Interviewer: The starting design is a minibinder against Bis(5'-adenosyl)-triphosphatase from leotiomyceta.

Binder: MDFFLKGFDDSMNDEQLMQKFMQLIFEEIMKEFPDADDSEYDRIFNKFFEKNKDLFQKFLKKR

Target: MALIPKKPVYFGPFLVTSQVFFMTSLSFALVNLKPLLPGHVLVSPIRNVPRVSDLTPDEIADLFITVRRVGRMVERVFKSSSLNIAIQDGVDAGQSVPHVHAHIIPRRRGDLDHKGGSDAIYGMLDGDEGDIAKHMWQKMEGRSRTKFPAVDNDSRMPRSDEEMREEAEMLAKEMEKEPLD

Folding the sequences together gives this model.
């Protein structure tokens, strides 16, 4: 069931309802606060569980069917030729939010030449640029304390709630164009 | 008190402990405010965080 959420959706401890652009009975897909490359999105199970081994077989199947469908969509929309699809399963693998999530990152020839080549994506995921929990906590803290900006100045500004909502709405419409599986 | 000590482990680094602390706060909010208004969730979360942060920081220092 591909519906716009009517109940709150949480990614770990973070409220992400306005970032969600696709949802099934067991999984959801969301846009990023600080995407590493254009079209970098996430797919997670609705159930808040930290590890792949905690997923039921139905959840595993639904997650990857969703990953495939979302992947086709972002590859088309962001005019890419390839995807990185990655799960950092556990803290020592770089998981910053303790909730299973698959990264989907559209890739094109030369997209990271200015950072030393295509393999730079892996360091970006492991480093401060890919630390989703840090970014979301800084935003949550700043929003609650008014006038205290949680700013990451290294190379990118976090997107506003409106920018994220607009992208989520656009991607939701694009998901409707994907063939049925 | 016992709320913050459950699931904390000496082998966890500070980032893991913070993630655990945030998860415990989330679980408590879901128990007390399961239908919390979307517009208020972040504010409620930060109130729980501030209320309990001194105890959490004392735990970090004792390690």
């Amino acid at each position: 069931m591909a519906l716009i959420p009517k109940k709150p959706v949480y990614f770990g401890p973070f409220l992400v309802t306005s970032q969600v652009f696709f949802m099934t009975s067991l999984s959801f897909a969301l846009v990023n606060l600080k995407p590493l490359l254009p079209g970098h999105v996430l797919v997670s199970p609705i159930r808040n569980v930290p590890r792949v081994s905690d997923l039921t077989p139905d959840e595993i199947a639904d997650l990857f069917i969703t990953v495939r469908r979302v992947g086709r969509m972002v590859e088309r929309v962001f005019k890419s030729s390839s995807l990185n699809i990655a799960i950092q399963d556990g803290v020592d693998a770089g998981q910053s939010v303790p909730h299973v999530h698959a990264h989907i990152i559209p890739r094109r020839r030369g997209d990271l030449d200015h950072k030393g080549g295509s393999d730079a994506i892996y360091g970006m995921l492991d480093g401060d640029e890919g630390d989703i929990a840090k970014h979301m906590w800084q935003k949550m803290e700043g929003r609650s304390r008014t006038k205290f900006p949680a700013v990451d100045n290294d190379s990118r500004m976090p997107r506003s709630d409106e920018e994220m909502r607009e992208e989520a709405e656009m991607l939701a419409k694009e998901m409707e164009k994907e063939p049925l599986d | 008190m016992d709320f913050f000590l459950k699931g904390f482990d000496d082998s966890m680094n500070d980032e893991q402990l913070m993630q655990k602390f945030m998860q415990l706060i989330f679980e408590e909010i879901m128990k007390e405010f399961p239908d919390a208004d979307d517009s208020e969730y972040d504010r409620i979360f930060n109130k729980f965080f501030e209320k309990n942060k001194d105890l959490f920081q004392k735990f970090l220092k004792k390690r």

How does it sit?

Designer: These structures and binding effects are computed, not measured, and may be mistaken. The binder's first helix lies across target loops bearing Tyr10, Pro13, Phe14 and Pro98. Its second reaches from target Pro8 and Leu15 to the target helix carrying Trp137 and Met140. Each variant is compared with the parent sequence, the best binder so far.

Interviewer: Is the effect of Phe45Tyr on affinity positive, negative, or null?

Designer: Positive, by prediction, so it enters the parent sequence. Either ring rests on target Pro13, Trp137 and Met140, leaving no clear local explanation. Elsewhere, binder Glu15 reaches target Val91, and binder Gln23 hydrogen-bonds to target Asn48.

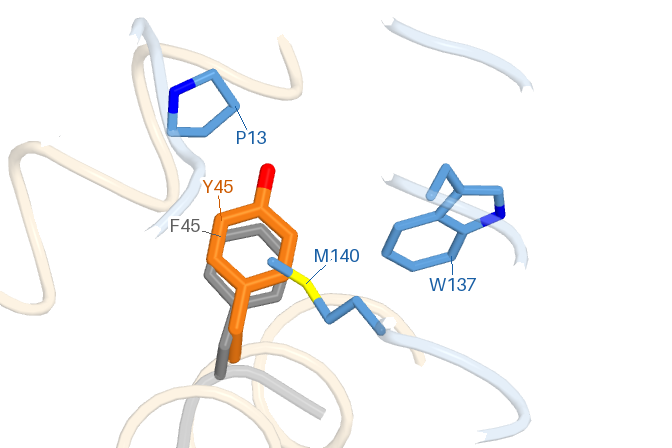
Phe45Tyr, old side chain gray and new orange, with target Pro13, Trp137 and Met140 in blue. Only one of the repeated predictions is pictured each time, with dashes for its possible hydrogen bonds; some don't hold up in repeat predictions, and the text doesn't count them.

Interviewer: Your verdict on Gln19Met with Asp38Glu: a help, a hindrance, or neither?

Designer: A predicted help, and both are kept. Binder position 19 trades hydrogen bonds to the target backbone for wider nonpolar packing, adding target Pro13, Phe14 and Ala133 to Pro98. The longer glutamate reaches target Pro8 and hydrogen-bonds to Thr17. The binder also shifts, and neither mutation can take sole credit.

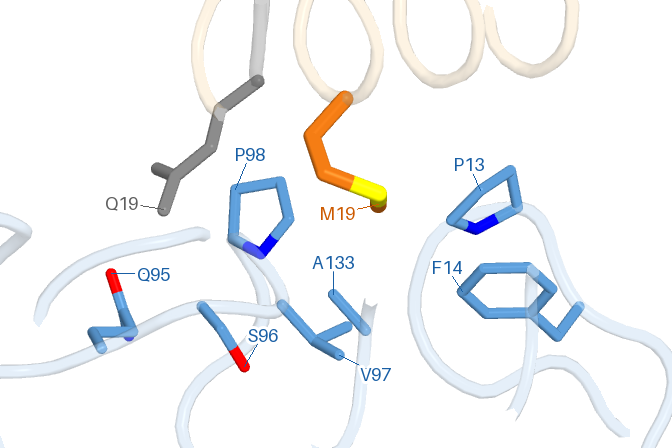
Gln19Met with target Pro13, Phe14, Gln95, Ser96, Pro98 and Ala133.

Interviewer: I'm thinking about Gln57Lys. Worth it?

Designer: Not for binding; little change is expected, and the parent sequence stands. Glutamine has no lasting partner, and lysine only grazes target Lys147.

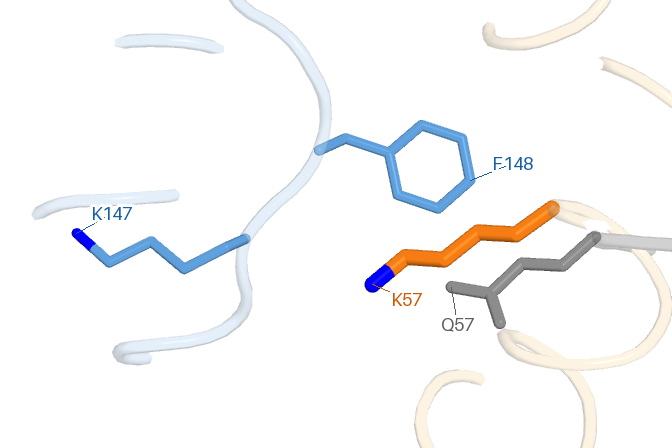
Gln57Lys with target Lys147 and Phe148.

Interviewer: Suppose Tyr45Phe, Phe48Tyr, Gln57Lys and Lys58Glu were present. Would this be a poorer binder?

Designer: No, a better one in the prediction, and all four carry forward. Binder position 45 stays against target Met140 without its hydroxyl, binder Lys57 meets target Pro149, and binder Asp42 gains a salt bridge to target Arg143. The other two mutated positions make no steady contact. With Phe45 restored, the binder evidently can do without that tyrosine, but the source of the gain is unresolved.

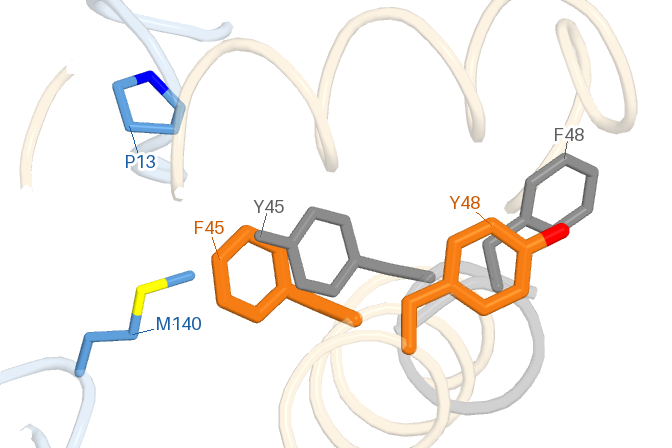
Tyr45Phe and Phe48Tyr with target Pro13 and Met140.

Interviewer: Do Met22Ile, Phe26Ser, Ala36Asp and Glu38Gln together do anything to binding?

Designer: Yes, they are predicted to weaken it greatly, leaving no reliable placement. In the parent sequence, Met22 spans target Pro13, Phe14, Trp137 and Met140, while binder Phe26 covers target Tyr10 and Pro13. A small, polar serine probably cannot replace that ring, though any of the four may contribute.

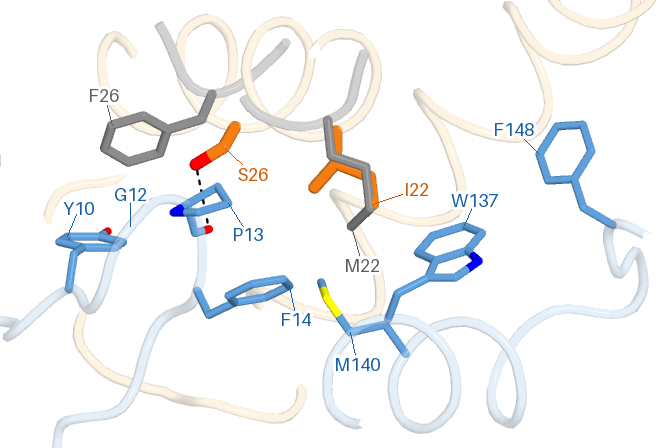
Met22Ile and Phe26Ser with target Tyr10, Pro13, Phe14, Trp137 and Met140.

Interviewer: Is Asn46Glu positive, negative, or null for affinity?

Designer: About null, as modelled, so it is not kept. A hydrogen bond to target Thr146 gives way to glancing contact with Ser144 and Arg145. New contacts elsewhere, including binder Phe49 against target Trp137, may compensate.

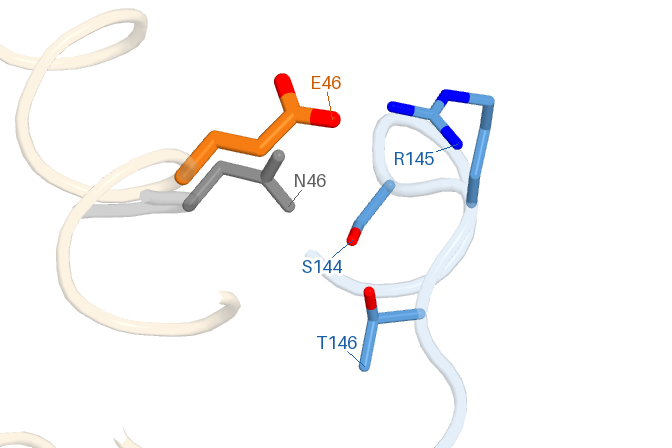
Asn46Glu with target Ser144, Arg145 and Thr146.

Interviewer: Are Gln16Phe, Met18Tyr, Phe26Met and Glu38Thr a help, a hindrance, or neither?

Designer: A large predicted hindrance. Binder Phe16 adds target Pro98, but binder position 18 loses its packing on target Trp137 and Phe148 through Ala150. The new methionine keeps target Tyr10 and Pro13 but not Asn48, and the short threonine misses the hydrogen bond to target Thr17. The binder shifts, and these losses plausibly outweigh its new contacts.

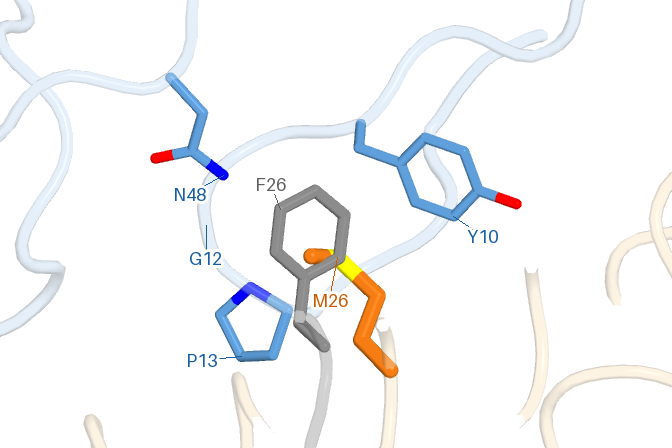
Phe26Met with target Tyr10, Gly12, Pro13 and Asn48.

Interviewer: What about Met18Gln, Gln23His, Phe26Asn and Tyr41Gln? Worth it?

Designer: Probably not; binding is predicted to fall sharply, with no dependable bound arrangement. Three large packing residues become polar amides, which likely strips away nonpolar surface. Among them is binder Tyr41, which otherwise lies on target Tyr10 and Leu15 and hydrogen-bonds to the backbone of target Pro13.

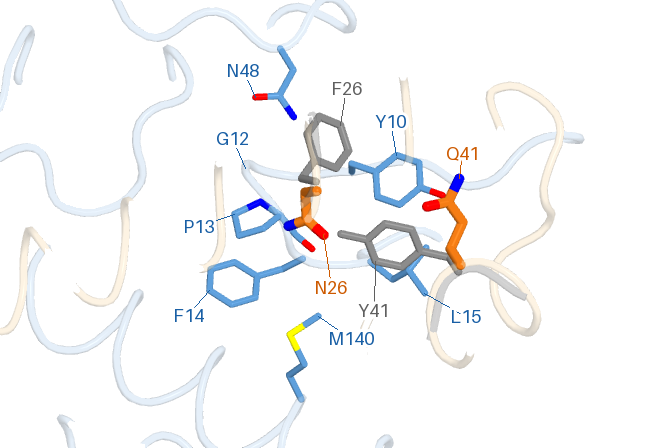
Phe26Asn and Tyr41Gln, overlaid on the parent's pose, with target Tyr10, Pro13, Leu15 and Asn48.

Interviewer: Suppose it had Asp14Ser, Glu38Leu, Phe56Trp and Leu60Ile. Would it bind more poorly?

Designer: Yes, far more poorly, by prediction. Three of these positions only brush target Ala150 beforehand, so suspicion falls on Glu38Leu. Leucine keeps target Leu15, but loses Pro8 and cannot hydrogen-bond to Thr17. The others could still matter through the binder's fold.

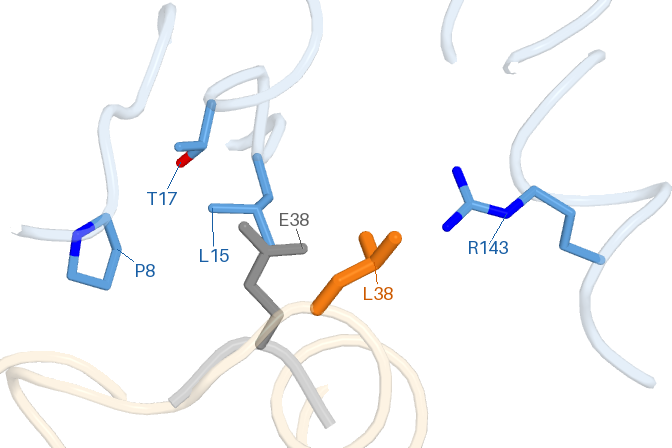
Glu38Leu with target Pro8, Leu15, Thr17 and Arg143.

Interviewer: Does Gln16His with Gln23Met do anything to binding at all?

Designer: Not really; the pair is computed to be neutral and is left out. Histidine keeps the contact with target Val91. Methionine gives up the hydrogen bond to target Asn48 and adds packing on Pro13, perhaps an even trade.

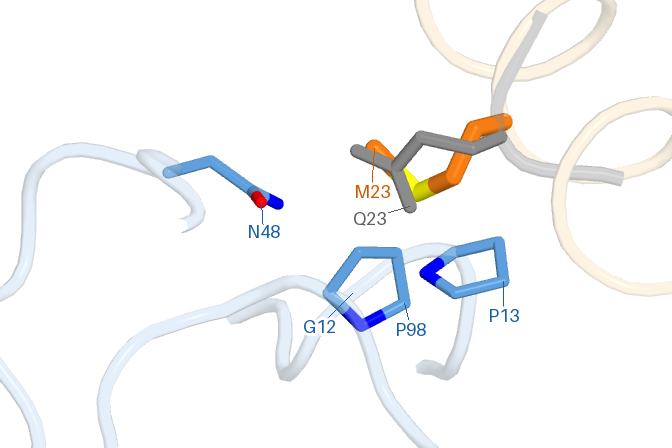
Gln23Met with target Gly12, Pro13, Asn48 and Pro98.

Interviewer: Is the effect of Met30Phe positive, negative, or null?

Designer: Strongly negative for predicted affinity. Both side chains meet target Tyr10, but binder Met19 loses target Pro98. The contacts hardly explain so large a drop; a rigid ring may fit badly where a flexible chain can adapt.

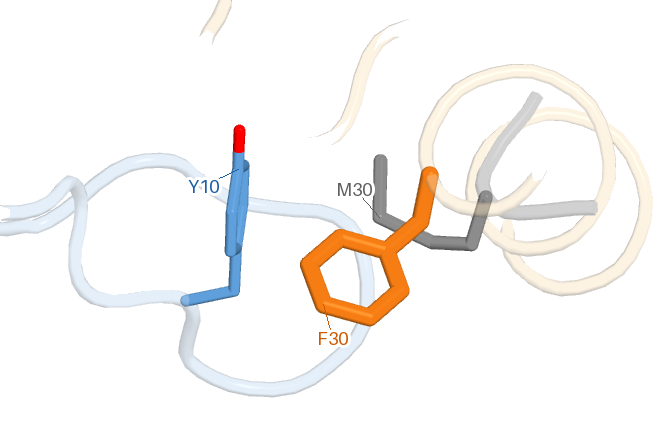
Met30Phe with target Tyr10.

Interviewer: And your verdict on Leu60Val: help, hindrance, or neither?

Designer: Neither, really, in the prediction, so the parent sequence is unchanged. Leucine only skims target Ala150, so the shorter valine presumably has little to lose.

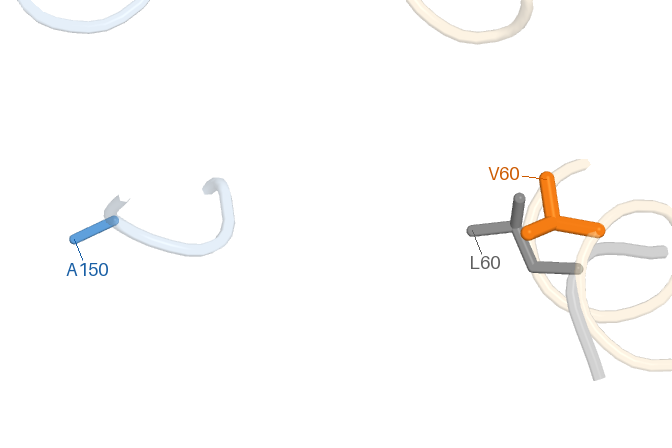
Leu60Val with target Ala150.

Interviewer: Would Gln16Asp, Glu38Gln, Glu50Thr and Leu60Met be worth it?

Designer: Probably not; a steep fall in binding is expected. The aspartate still meets target Val91, and binder positions 50 and 60 have little contact to lose. Glutamine at 38 retains target Leu15 but loses Pro8 and Thr17. Since it matches glutamate in size, the carboxylate may be what counts, although this variant does not isolate it.

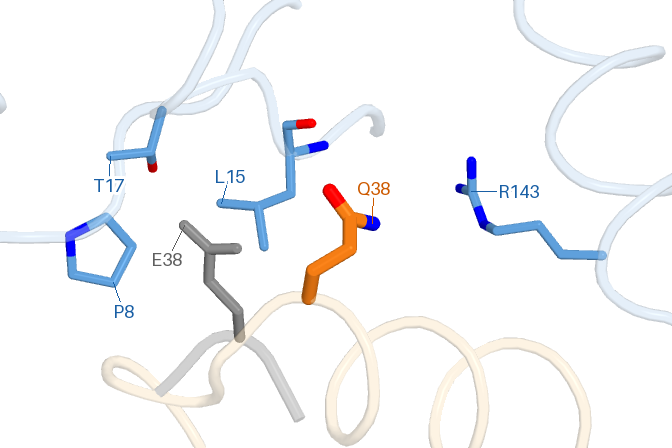
Glu38Gln with target Pro8, Leu15, Thr17 and Arg143.

Interviewer: With Ala36Glu, Glu38Ala, Tyr41Leu and Phe49Leu, would it become a poorer binder?

Designer: Yes, a much poorer one as modelled, and its position becomes uncertain. Glu38Ala and Tyr41Leu remove the groups that hydrogen-bond to target Thr17 and the Pro13 backbone. Phe49Leu removes a ring that lies on target Thr146 and Phe148. Any of these losses could contribute.

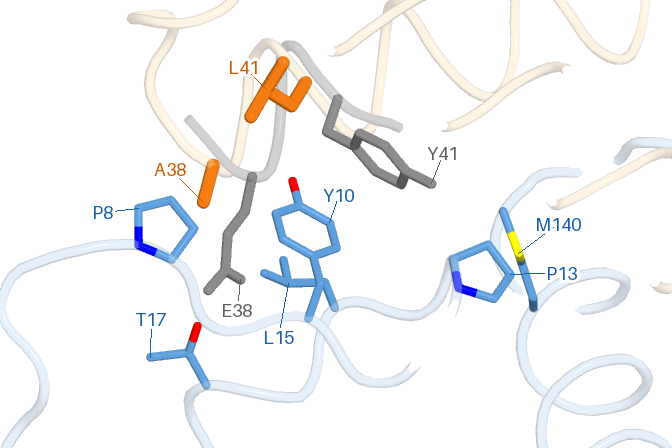
Glu38Ala and Tyr41Leu with target Pro8, Tyr10, Pro13, Leu15 and Thr17.

Interviewer: Do Met18Lys, Phe26Ser, Asp42Met and Phe49Tyr affect binding at all?

Designer: Yes, predicted binding is far weaker, and no convincing complex emerges. Lysine puts a charge where methionine meets target Trp137, serine removes the ring against target Tyr10, and Asp42Met forfeits the salt bridge to target Arg143. Their shares cannot be separated.

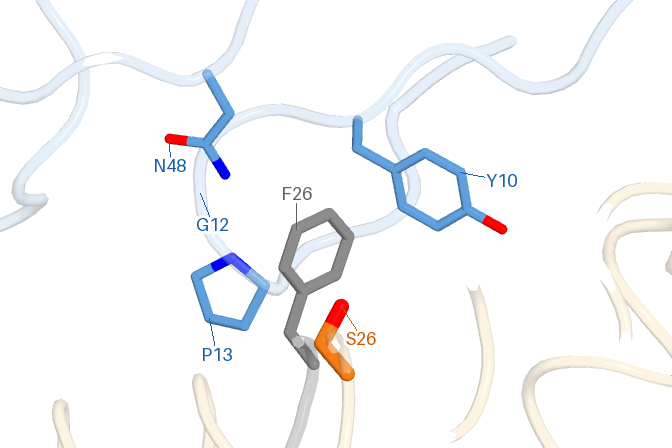
Phe26Ser with target Tyr10, Gly12, Pro13 and Asn48.

Interviewer: Is the combined effect of Met18Ile, Met22Phe, Gln23Met and Glu50Asn positive, negative, or null?

Designer: Positive for predicted affinity, and all four join the parent sequence. Isoleucine settles on target Ala133, Lys134 and Trp137. Phenylalanine keeps target Pro13, Phe14 and Trp137 and exchanges Met140 for Ala133 and Met136, so its broad ring seems suited to bridging loop and helix. Methionine again covers target Gly12, Pro13 and Pro98, while asparagine has no steady partner.

The binder shifts and loses its salt bridge to target Arg143, but its Glu15 now hydrogen-bonds to the backbone of target Ile132 and Ala133. These lie near the start of a helix, where free backbone amides generally welcome a carboxylate. The credit belongs to the whole set.

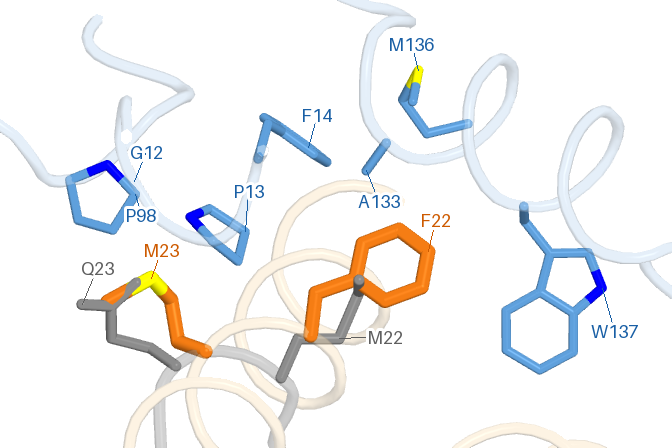
Met22Phe and Gln23Met with target Pro13, Phe14, Pro98, Ala133, Met136 and Trp137.

Interviewer: Your verdict on Gln16His with Phe26Arg: a help, a hindrance, or neither?

Designer: A major hindrance, by prediction. Histidine rests on target Val91. Arginine hydrogen-bonds to the backbone of target Gly12 but abandons Tyr10, and binder Glu15 loses its bonds to the target helix. Since Gln16His also appears in a neutral pair, arginine is the likelier cause.

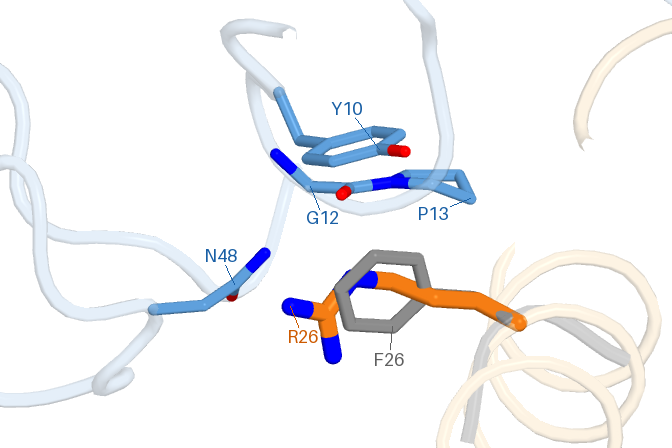
Phe26Arg with target Tyr10, Gly12, Pro13 and Asn48.

Interviewer: Which design comes out best overall?

Designer: The one carrying Met18Ile, Gln19Met, Met22Phe, Gln23Met, Asp38Glu, Phe48Tyr, Glu50Asn, Gln57Lys and Lys58Glu. It is predicted to bind far better than the start, with a confidently modelled interface.

Its sequence: MDFFLKGFDDSMNDEQLIMKFFMLIFEEIMKEFPDADESEYDRIFNKYFNKNKDLFKEFLKKR

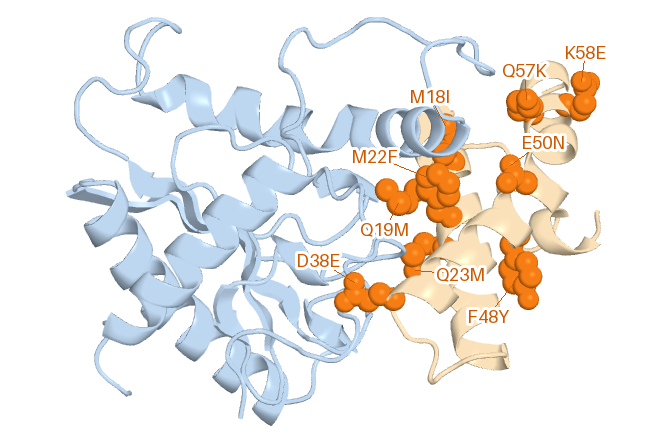
The final complex, target pale blue and binder pale orange, with side chains that differ from the start as orange spheres.

Interviewer: So what does this target want from a binder?

Designer: The predictions favor a nonpolar face of binder Ile18, Met19, Phe22 and Met23, covering the target's Pro13, Phe14 and Pro98 and its helix around Ala133 and Trp137. Binder Phe45 and Phe49 extend that face to target Met140. Around target Tyr10, they favor aromatic Phe26 and Tyr41 and flexible Met30 on the binder. Well-placed hydrogen bonds complete the site: binder Glu38 to target Thr17, binder Tyr41 to the target's Pro13 backbone, and binder Glu15 to the start of the target helix.

They disfavor phenylalanine at binder position 30, which is costly by itself. Every variant replacing binder Phe26, Glu38 or Tyr41 also fares far worse, though always alongside other mutations, so those are safest kept. Lone mutations at the binder's fringe, at 46, 57 and 60, make little predicted difference.